# Side-chain changes in a minibinder against a nucleotidyltransferase domain-containing protein

The target was a nucleotidyltransferase domain-containing protein from Bacteria candidate phyla.

Target sequence: MPSYKEIRERLTPLFDRRGEVIAAYLFGSAAGGHLHTESDVDIALLVDQEGYEKLDRAEPYGYKAGMIAELVRTLETDKVDLVLLHQAPPLLANEVISKGKLLFSRDEKARHEFEVSAKLRYLDTKPLREIKRRYLYERTKRGEFSKVKGAW

Starting binder sequence: SPEERKEMLKFSLINFLVIELMMEKRLSKRAVRRAEEVVNAMSVEELEYWLEKAKAGDAEAIEELVNRVLGQ

The predicted pose of the binder on its target:
Amino acid sequence: MPSYKEIRERLTPLFDRRGEVIAAYLFGSAAGGHLHTESDVDIALLVDQEGYEKLDRAEPYGYKAGMIAELVRTLETDKVDLVLLHQAPPLLANEVISKGKLLFSRDEKARHEFEVSAKLRYLDTKPLREIKRRYLYERTKRGEFSKVKGAW
Amino acid sequence: SPEERKEMLKFSLINFLVIELMMEKRLSKRAVRRAEEVVNAMSVEELEYWLEKAKAGDAEAIEELVNRVLGQ
């Protein structure tokens, strides 16, 4: 498993020539420094939506598959996973921006705006989860175990 | 520019071949280098031809190109 520095150095030229890539992050076990030769390299991308849609239509297997192929070729391993941040659920997007390491940025203003938005979306989900947990806790105390699942 | 477009076509076709090799469990460093060599020798017209065949799912054309990369 290559280090964060090695991954950044290898991937920077790739992202630099891919104009639709606004920012890239390393996350998961590689970002945490818990490296195994069999662990995946988890990459998350913030991409320009218009550039994404154009490439997704133009590539034989779509944008995501094509970018994975470039990452596999560049890192010389097929143990690569890719997350597109515009498609990520709030919990995952927040994990990337909170615990990940930045690999590349083309536009710091756009990146910062995305990170603020992702954090706010994540925080918006916390009150509902806390409310649901309290509701289930109170029902459990009253012995009401057979009711319908949570409503999220 | 024409040169930037040619490079984009090369990357697209190389990426397609890498995906094909991964699906067939034939991916290797040597196979990737061969794919790069084969594609880098192509004209813009050849790149457009093969990408059109790939997008169409032309199994015979795809097999021909993959075999060229694997030296078969």

All structures and binding effects described here were computed, and none was observed experimentally.

## The first helix and its surroundings

Round 1 put isoleucine in place of Val18, which lay in the binder's first helix against the target's Ala69 and Arg73. Carrying this change, the binder was predicted to attach about as firmly as the starting design, which remained the reference. Ile18 kept the same partners, and binder Phe11 gained contact with Arg73. The site apparently accommodated an extra methylene without rewarding it.

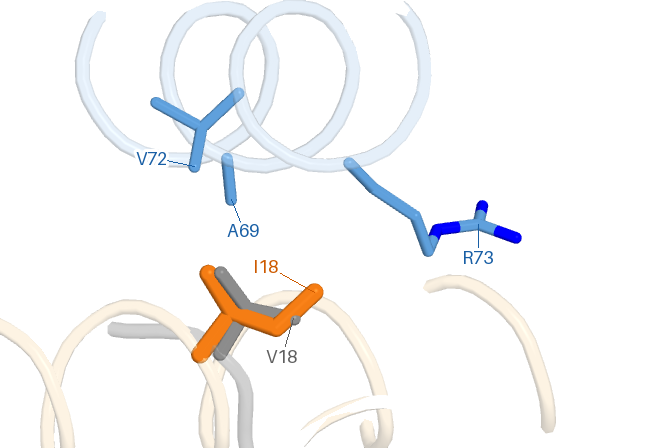
Isoleucine in place of Val18 near target Ala69, Val72 and Arg73, with the old side chain gray, the new one orange and target residues blue. In every panel, a dashed line is a polar contact in that particular model; the text follows the consensus of the predictions, so the two can differ.

Round 2 introduced glutamate in place of Leu27, glycine in place of Leu51 and glutamate in place of Lys55. Leu27, in a loop, grazed target Val72 and Asp78. In the third helix, Leu51 brushed target Pro60, while Lys55 rested on that proline and hydrogen-bonded to the Ala58 backbone. The modelled complex bound far less tightly than the reference, and the binder could not be placed reliably. Added negative charge near an acidic surface, or a helix loosened by glycine, could have been responsible.

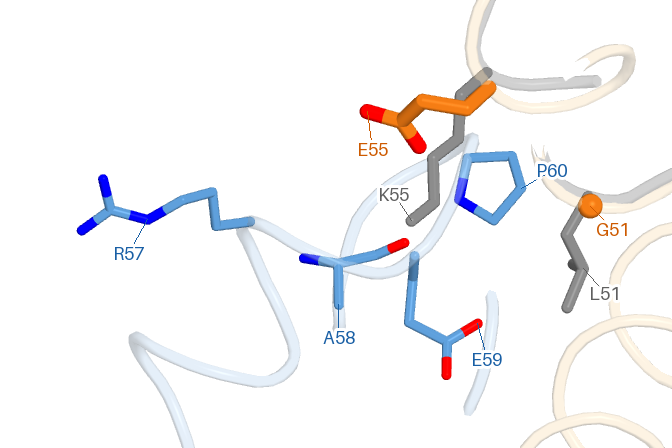
Glutamate in place of Lys55 and glycine in place of Leu51, overlaid on the earlier pose beside target Arg57, Ala58, Glu59 and Pro60.

Round 3 tested tyrosine in place of Ile19, a first-helix residue touching target Tyr61, Ala65 and Ala69. The predicted effect was inconsequential, and the reference stayed. Tyr19 retained Tyr61 and Ala65 but lost Ala69, so the larger ring may have gained about as much as it gave up in this setting.

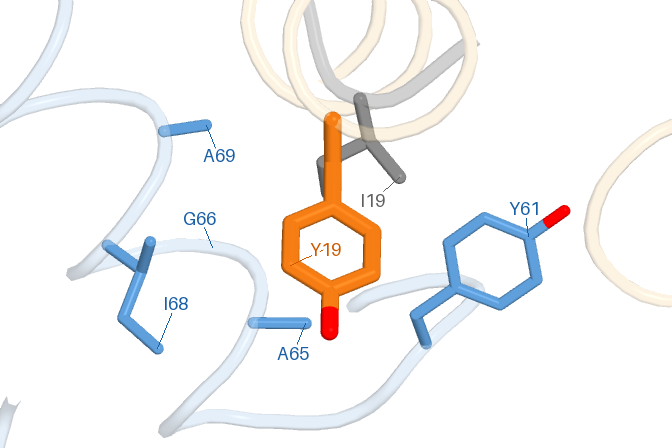
Tyrosine in place of Ile19 near target Tyr61, Ala65, Gly66, Ile68 and Ala69.

Round 4 combined leucine in place of Ile14, alanine in place of Val18 and arginine in place of Glu20. Ile14 had leaned on target Arg73, Val18 on Ala69 and Arg73, and Glu20 had hydrogen-bonded to Tyr61. With these changes, the binder was expected to attach far less firmly, and they were discarded. No dependable structure of the complex emerged. Altered packing around Arg73 and the charge reversal beside Tyr61 were both plausible causes.

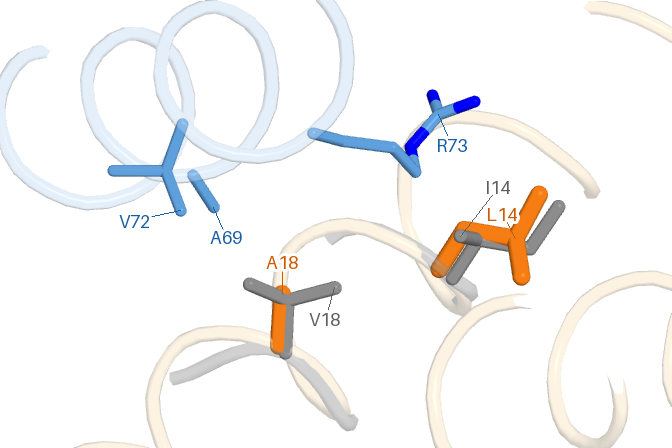
Alanine in place of Val18 and leucine in place of Ile14, overlaid on the earlier pose beside target Ala69, Val72 and Arg73.

## The helix face opposite target Tyr61 and Arg73

Round 5 placed glutamine in place of Phe11, glutamine in place of Glu20 and leucine in place of Met22. The original residues had touched target Arg17, Tyr61 and Val72, respectively. The complex was predicted to bind far more tightly, and this variant became the reference.

Gln11 hydrogen-bonded to target Arg73, Gln20 preserved the bond to Tyr61, and Leu22 met Asp78. In the second helix, binder Lys29 lost its packing against target Glu76, and binder Val32 its packing against Arg73. A new polar partner for Arg73 and one less negative charge may both have helped, although no single change could be credited.

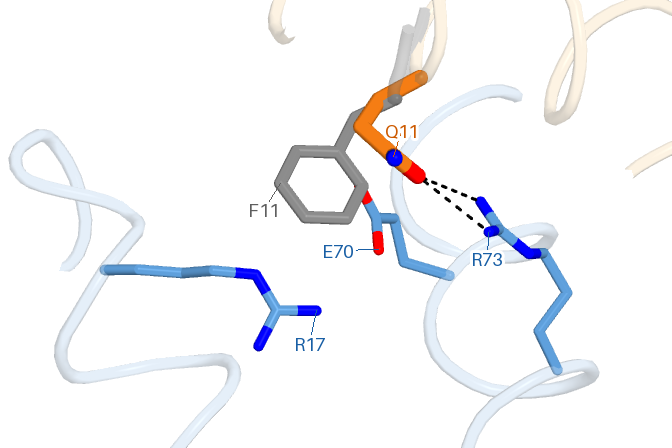
Glutamine in place of Phe11 near target Arg17, Glu70 and Arg73.

Round 6 combined serine in place of Asn15, isoleucine in place of Val18 and tyrosine in place of Ile19. All three original residues touched target Ala69. Asn15 also hydrogen-bonded to Glu70 and Arg73, Val18 touched Arg73, and Ile19 reached Tyr61, Ala65 and Ile68. The computed verdict was strongly detrimental, leaving the reference unchanged.

Ser15 kept only the bond to Glu70. Ile18 retained its partners, Tyr19 lost Ala69, and binder Glu36 gained packing against Arg73. Because the other two changes had each been neutral in the starting design, the short serine was the likeliest cause, though it was not tested alone.

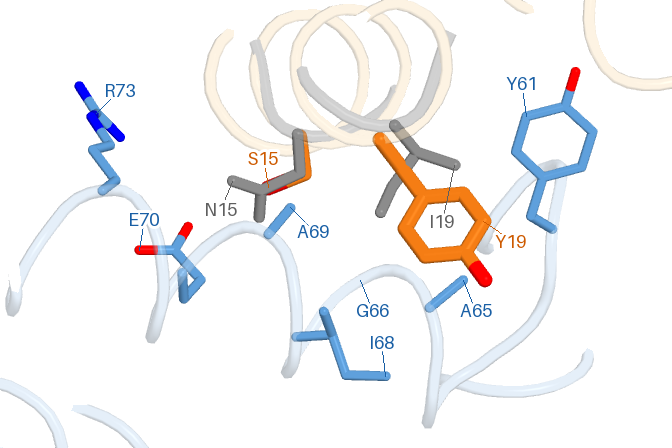
Tyrosine in place of Ile19 and serine in place of Asn15 near target Tyr61, Ala65, Gly66, Ile68, Ala69, Glu70 and Arg73.

Round 7 tried valine in place of Ile14, which lay along target Arg73. Carrying valine, the binder was predicted to attach less firmly, and isoleucine was kept. Val14 still touched Arg73, but its shorter side chain probably covered less of the arginine's aliphatic stem.

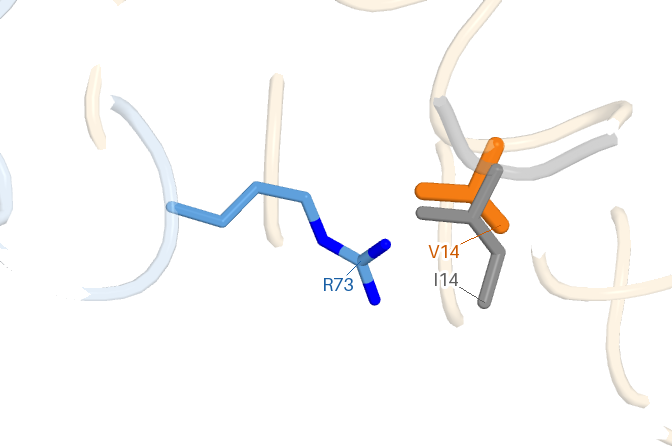
Valine in place of Ile14 beside target Arg73.

## The target loop around Pro60 and Tyr61

Round 8 put tyrosine in place of Lys55, which in the reference rested on target Pro60 and hydrogen-bonded to the Arg57 backbone. The modelled complex bound less tightly, so lysine stayed. Tyr55 bonded to the backbone of target Ala58 and lay across Ala58, Glu59 and Pro60, while binder Leu51 lost contact with Pro60. The broader contact may not have compensated for that loss or for removing a positive charge near Glu59.

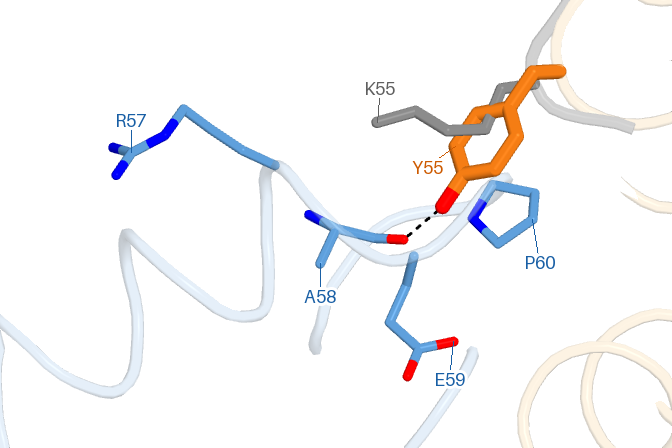
Tyrosine in place of Lys55 near target Arg57, Ala58, Glu59 and Pro60.

Round 9 introduced alanine in place of Met23, leucine in place of Glu36 and arginine in place of Lys55. Met23 had touched target Tyr61, Glu36 had formed a salt bridge from the second helix to Arg73, and Lys55 had engaged Arg57 and Pro60. The predicted effect was severely detrimental, and the set was dropped. The binder's position became uncertain, plausibly because nonpolar cover for Tyr61 and a counter-charge for Arg73 were removed together.

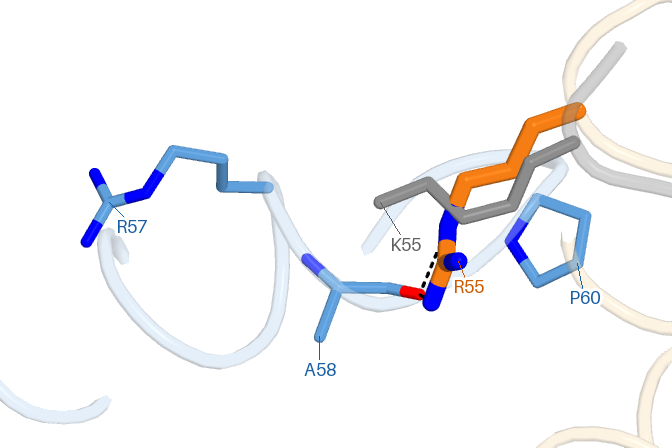
Arginine in place of Lys55 near target Arg57, Ala58 and Pro60.

## The target helix at Ala69, Glu70 and Arg73

Round 10 tested tyrosine in place of Asn15, which sat against target Ala69 and hydrogen-bonded to Glu70 and Arg73. With this change alone, the binder was expected to attach far less firmly, and asparagine was retained. Modelling gave no trustworthy arrangement. The ring was probably too bulky for the site and unable to reproduce the amide's paired donor and acceptor.

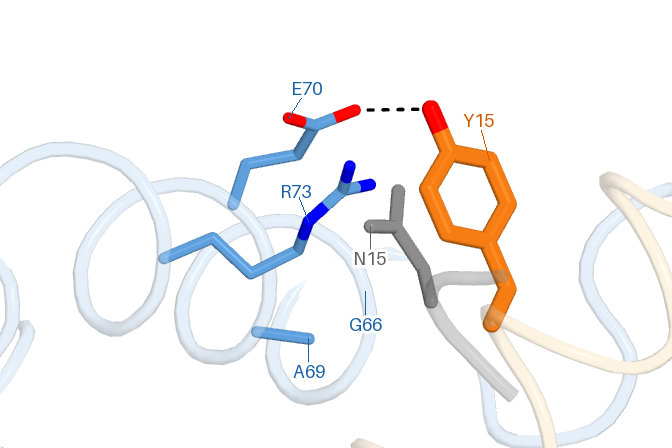
Tyrosine in place of Asn15 near target Gly66, Ala69, Glu70 and Arg73.

Round 11 put tyrosine in place of each of Asn15, Val18 and Glu36, all partners of target Arg73, with the first two also touching Ala69. The complex was predicted to bind far less tightly than the reference, which stood. Its geometry was again unresolved. Tyr15 had sufficed for a large loss, so the effects of the other two rings could not be read.

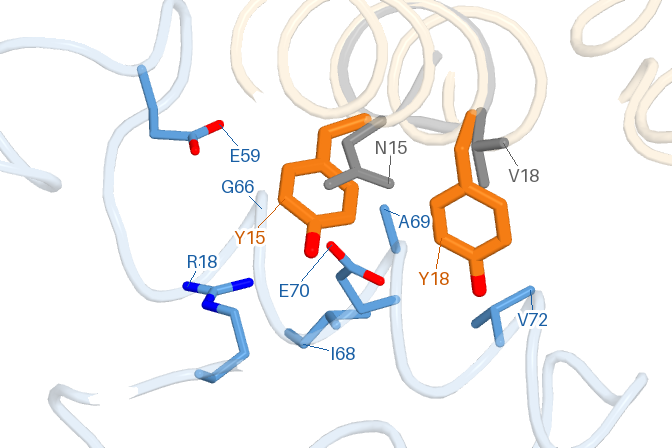
Tyrosines in place of Asn15 and Val18, overlaid on the earlier pose beside target Arg18, Glu59, Gly66, Ile68, Ala69, Glu70 and Val72.

Round 12 combined glutamate in place of Gln11, aspartate in place of Val18 and methionine in place of Ile19. Gln11 had hydrogen-bonded to target Arg73, Val18 had touched Ala69 and Arg73, and Ile19 had covered the patch formed by Tyr61, Ala65, Ile68 and Ala69. The computed verdict was heavily detrimental, and none was adopted. No binding mode was well defined. Burying aspartate against Ala69, or bringing two acids toward Glu70, might have explained the loss.

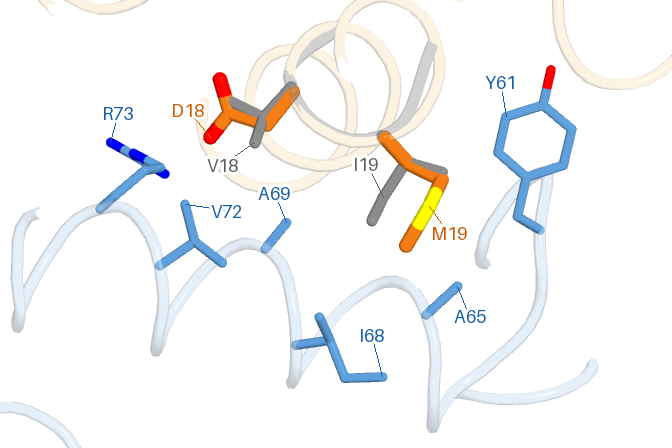
Methionine in place of Ile19 and aspartate in place of Val18, overlaid on the earlier pose beside target Tyr61, Ala65, Ile68, Ala69, Val72 and Arg73.

Round 13 tried glutamate in place of Ile14, the nonpolar neighbour of target Arg73. Carrying glutamate, the binder was predicted to attach far less firmly, and the reference was kept. Glu14 both touched Arg73 and formed a salt bridge with it, so the contacts alone did not explain the result. Together with the valine result, it suggested that nonpolar coverage mattered more here than charge pairing.

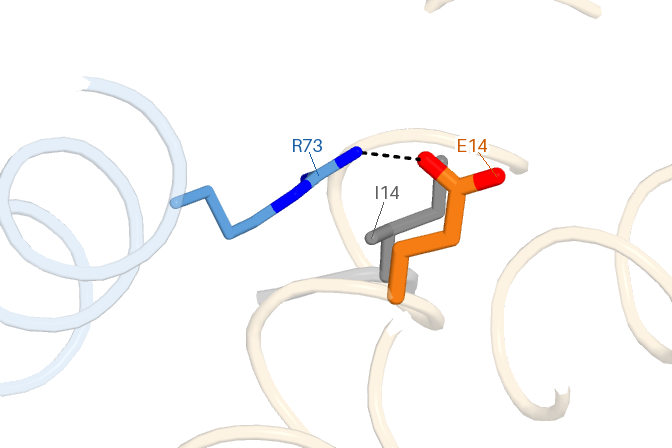
Glutamate in place of Ile14 beside target Arg73.

Round 14 introduced alanine in place of Ser12, serine in place of Asn15 and tyrosine in place of Phe16. Ser12 had only skimmed target Glu59, Asn15 had bonded to Glu70 and Arg73, and Phe16 had rested against Pro60 and Tyr61. The modelled complex bound far less tightly, and the changes were set aside. The binder's placement was unreliable. Ser15 again fell under suspicion, although a buried hydroxyl on Tyr16 could also have contributed.

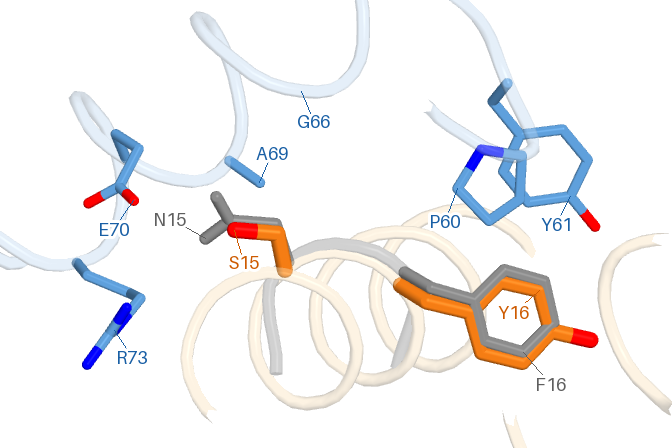
Serine in place of Asn15 and tyrosine in place of Phe16 near target Pro60, Tyr61, Gly66, Ala69, Glu70 and Arg73.

Round 15 put methionine in place of Gln11, a hydrogen-bond partner of target Arg73. The predicted effect was strongly detrimental, so glutamine remained. Met11 lay against target Glu70 and made no bond to Arg73. This supported a role for the amide in the gain of round 5.

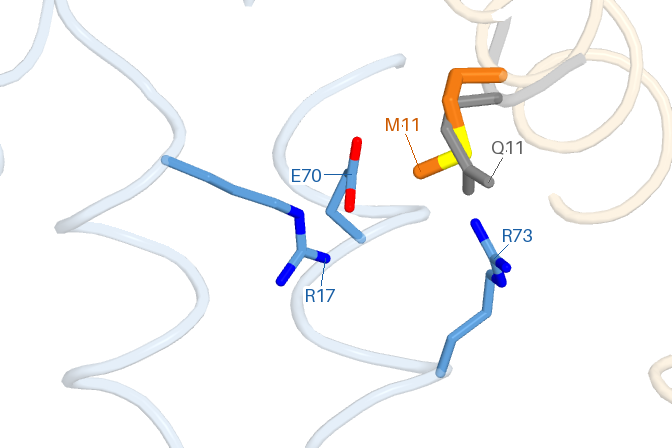
Methionine in place of Gln11 near target Arg17, Glu70 and Arg73.

## Binder position 19 and the nearby loop

Round 16 tested tyrosine in place of Ile19, this time as the only change to the round 5 reference, where isoleucine touched target Tyr61, Ala65, Ile68 and Ala69. Carrying tyrosine, the binder was predicted to attach more firmly, and the variant became the reference.

Tyr19 kept all those partners except Ala69, and binder Leu22 lost contact with target Asp78. Unlike in round 3, the ring reached Ile68. The round 5 changes may have seated it better on this largely nonpolar patch, though the contacts did not fully account for the gain.

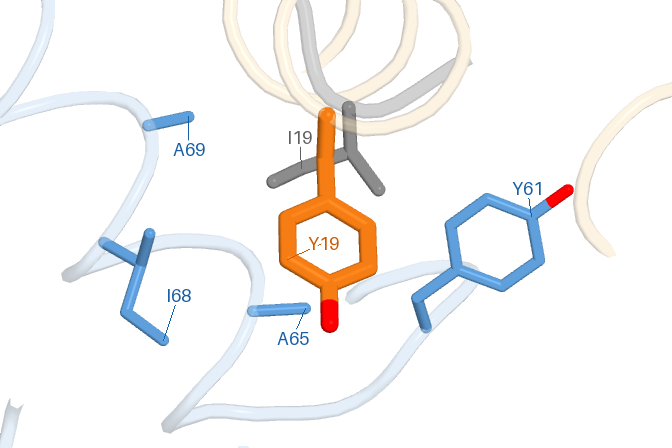
Tyrosine in place of Ile19 near target Tyr61, Ala65, Ile68 and Ala69.

Round 17 combined isoleucine in place of Tyr19, glycine in place of Lys25 and tryptophan in place of Leu27. Tyr19 had covered target Tyr61, Ala65 and Ile68. In the binder's loop, Lys25 had no persistent partner and Leu27 grazed target Val72 and Asp78. The complex was predicted to bind far less tightly, and the reference was retained.

Ile19 regained Ala69, Gly25 stayed clear of the target, and Trp27 spread over Val72, Glu76, Thr77 and Asp78. Reversing round 16 probably explained part of the loss. A more flexible loop or a bulky ring against acidic residues may have added to it.

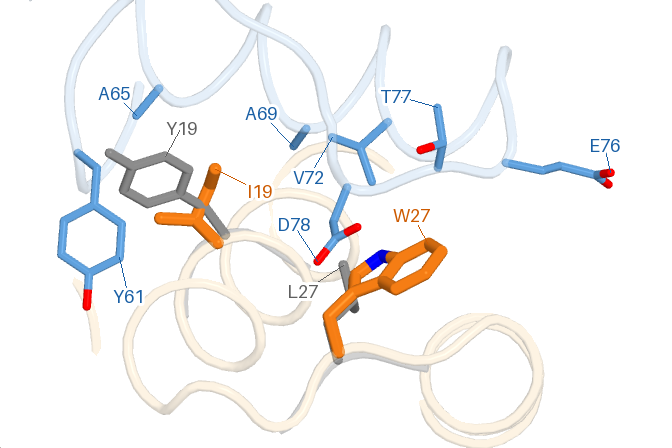
Isoleucine in place of Tyr19 and tryptophan in place of Leu27 near target Tyr61, Ala65, Ala69, Val72, Glu76, Thr77 and Asp78.

## The interface as a whole

The best design was that of round 16, carrying Gln11, Tyr19, Gln20 and Leu22. It was predicted to bind far better than the starting design, with a confidently modelled interface.

Final binder sequence: SPEERKEMLKQSLINFLVYQLLMEKRLSKRAVRRAEEVVNAMSVEELEYWLEKAKAGDAEAIEELVNRVLGQ

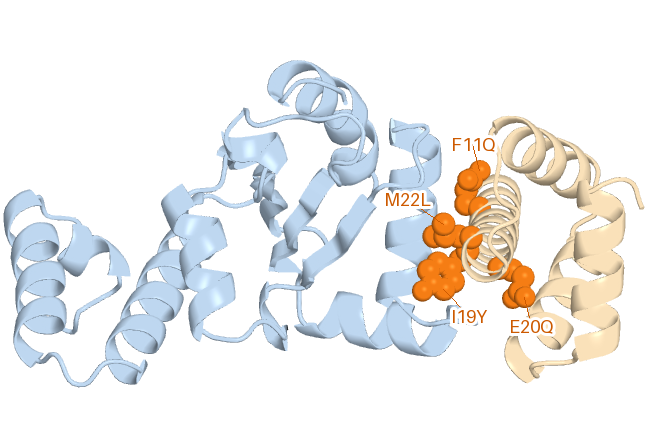
The final complex, with the target pale blue, the binder pale orange and side chains that differ from the start shown as orange spheres.

The predictions favored a first helix that surrounded target Arg73 with both polar and nonpolar partners. Binder Gln11 and Asn15 supplied amide hydrogen bonds, with Asn15 also engaging target Glu70. Ile14 and a compact branched residue at position 18 supplied nonpolar cover, while Glu36 added a salt bridge from the second helix. Single changes gave the clearest support for Gln11, Ile14 and Asn15.

Toward target Pro60 and Tyr61, the predictions favored tyrosine at binder position 19, once the round 5 changes were present, and lysine at 55 beside the loop backbone. Binder Phe16, Met23 and Ala54 provided nonpolar contact, and Ser12 and Gln20 hydrogen-bonded to target Glu59 and Tyr61, respectively, although none of these five was tested alone.

The predictions disfavored methionine at binder position 11, a shorter or acidic residue at 14, and tyrosine at 15 or 55. Serine at 15 and aspartate at 18 were suspect but were seen only in combinations. An added salt bridge or a wider footprint did not by itself improve predicted binding.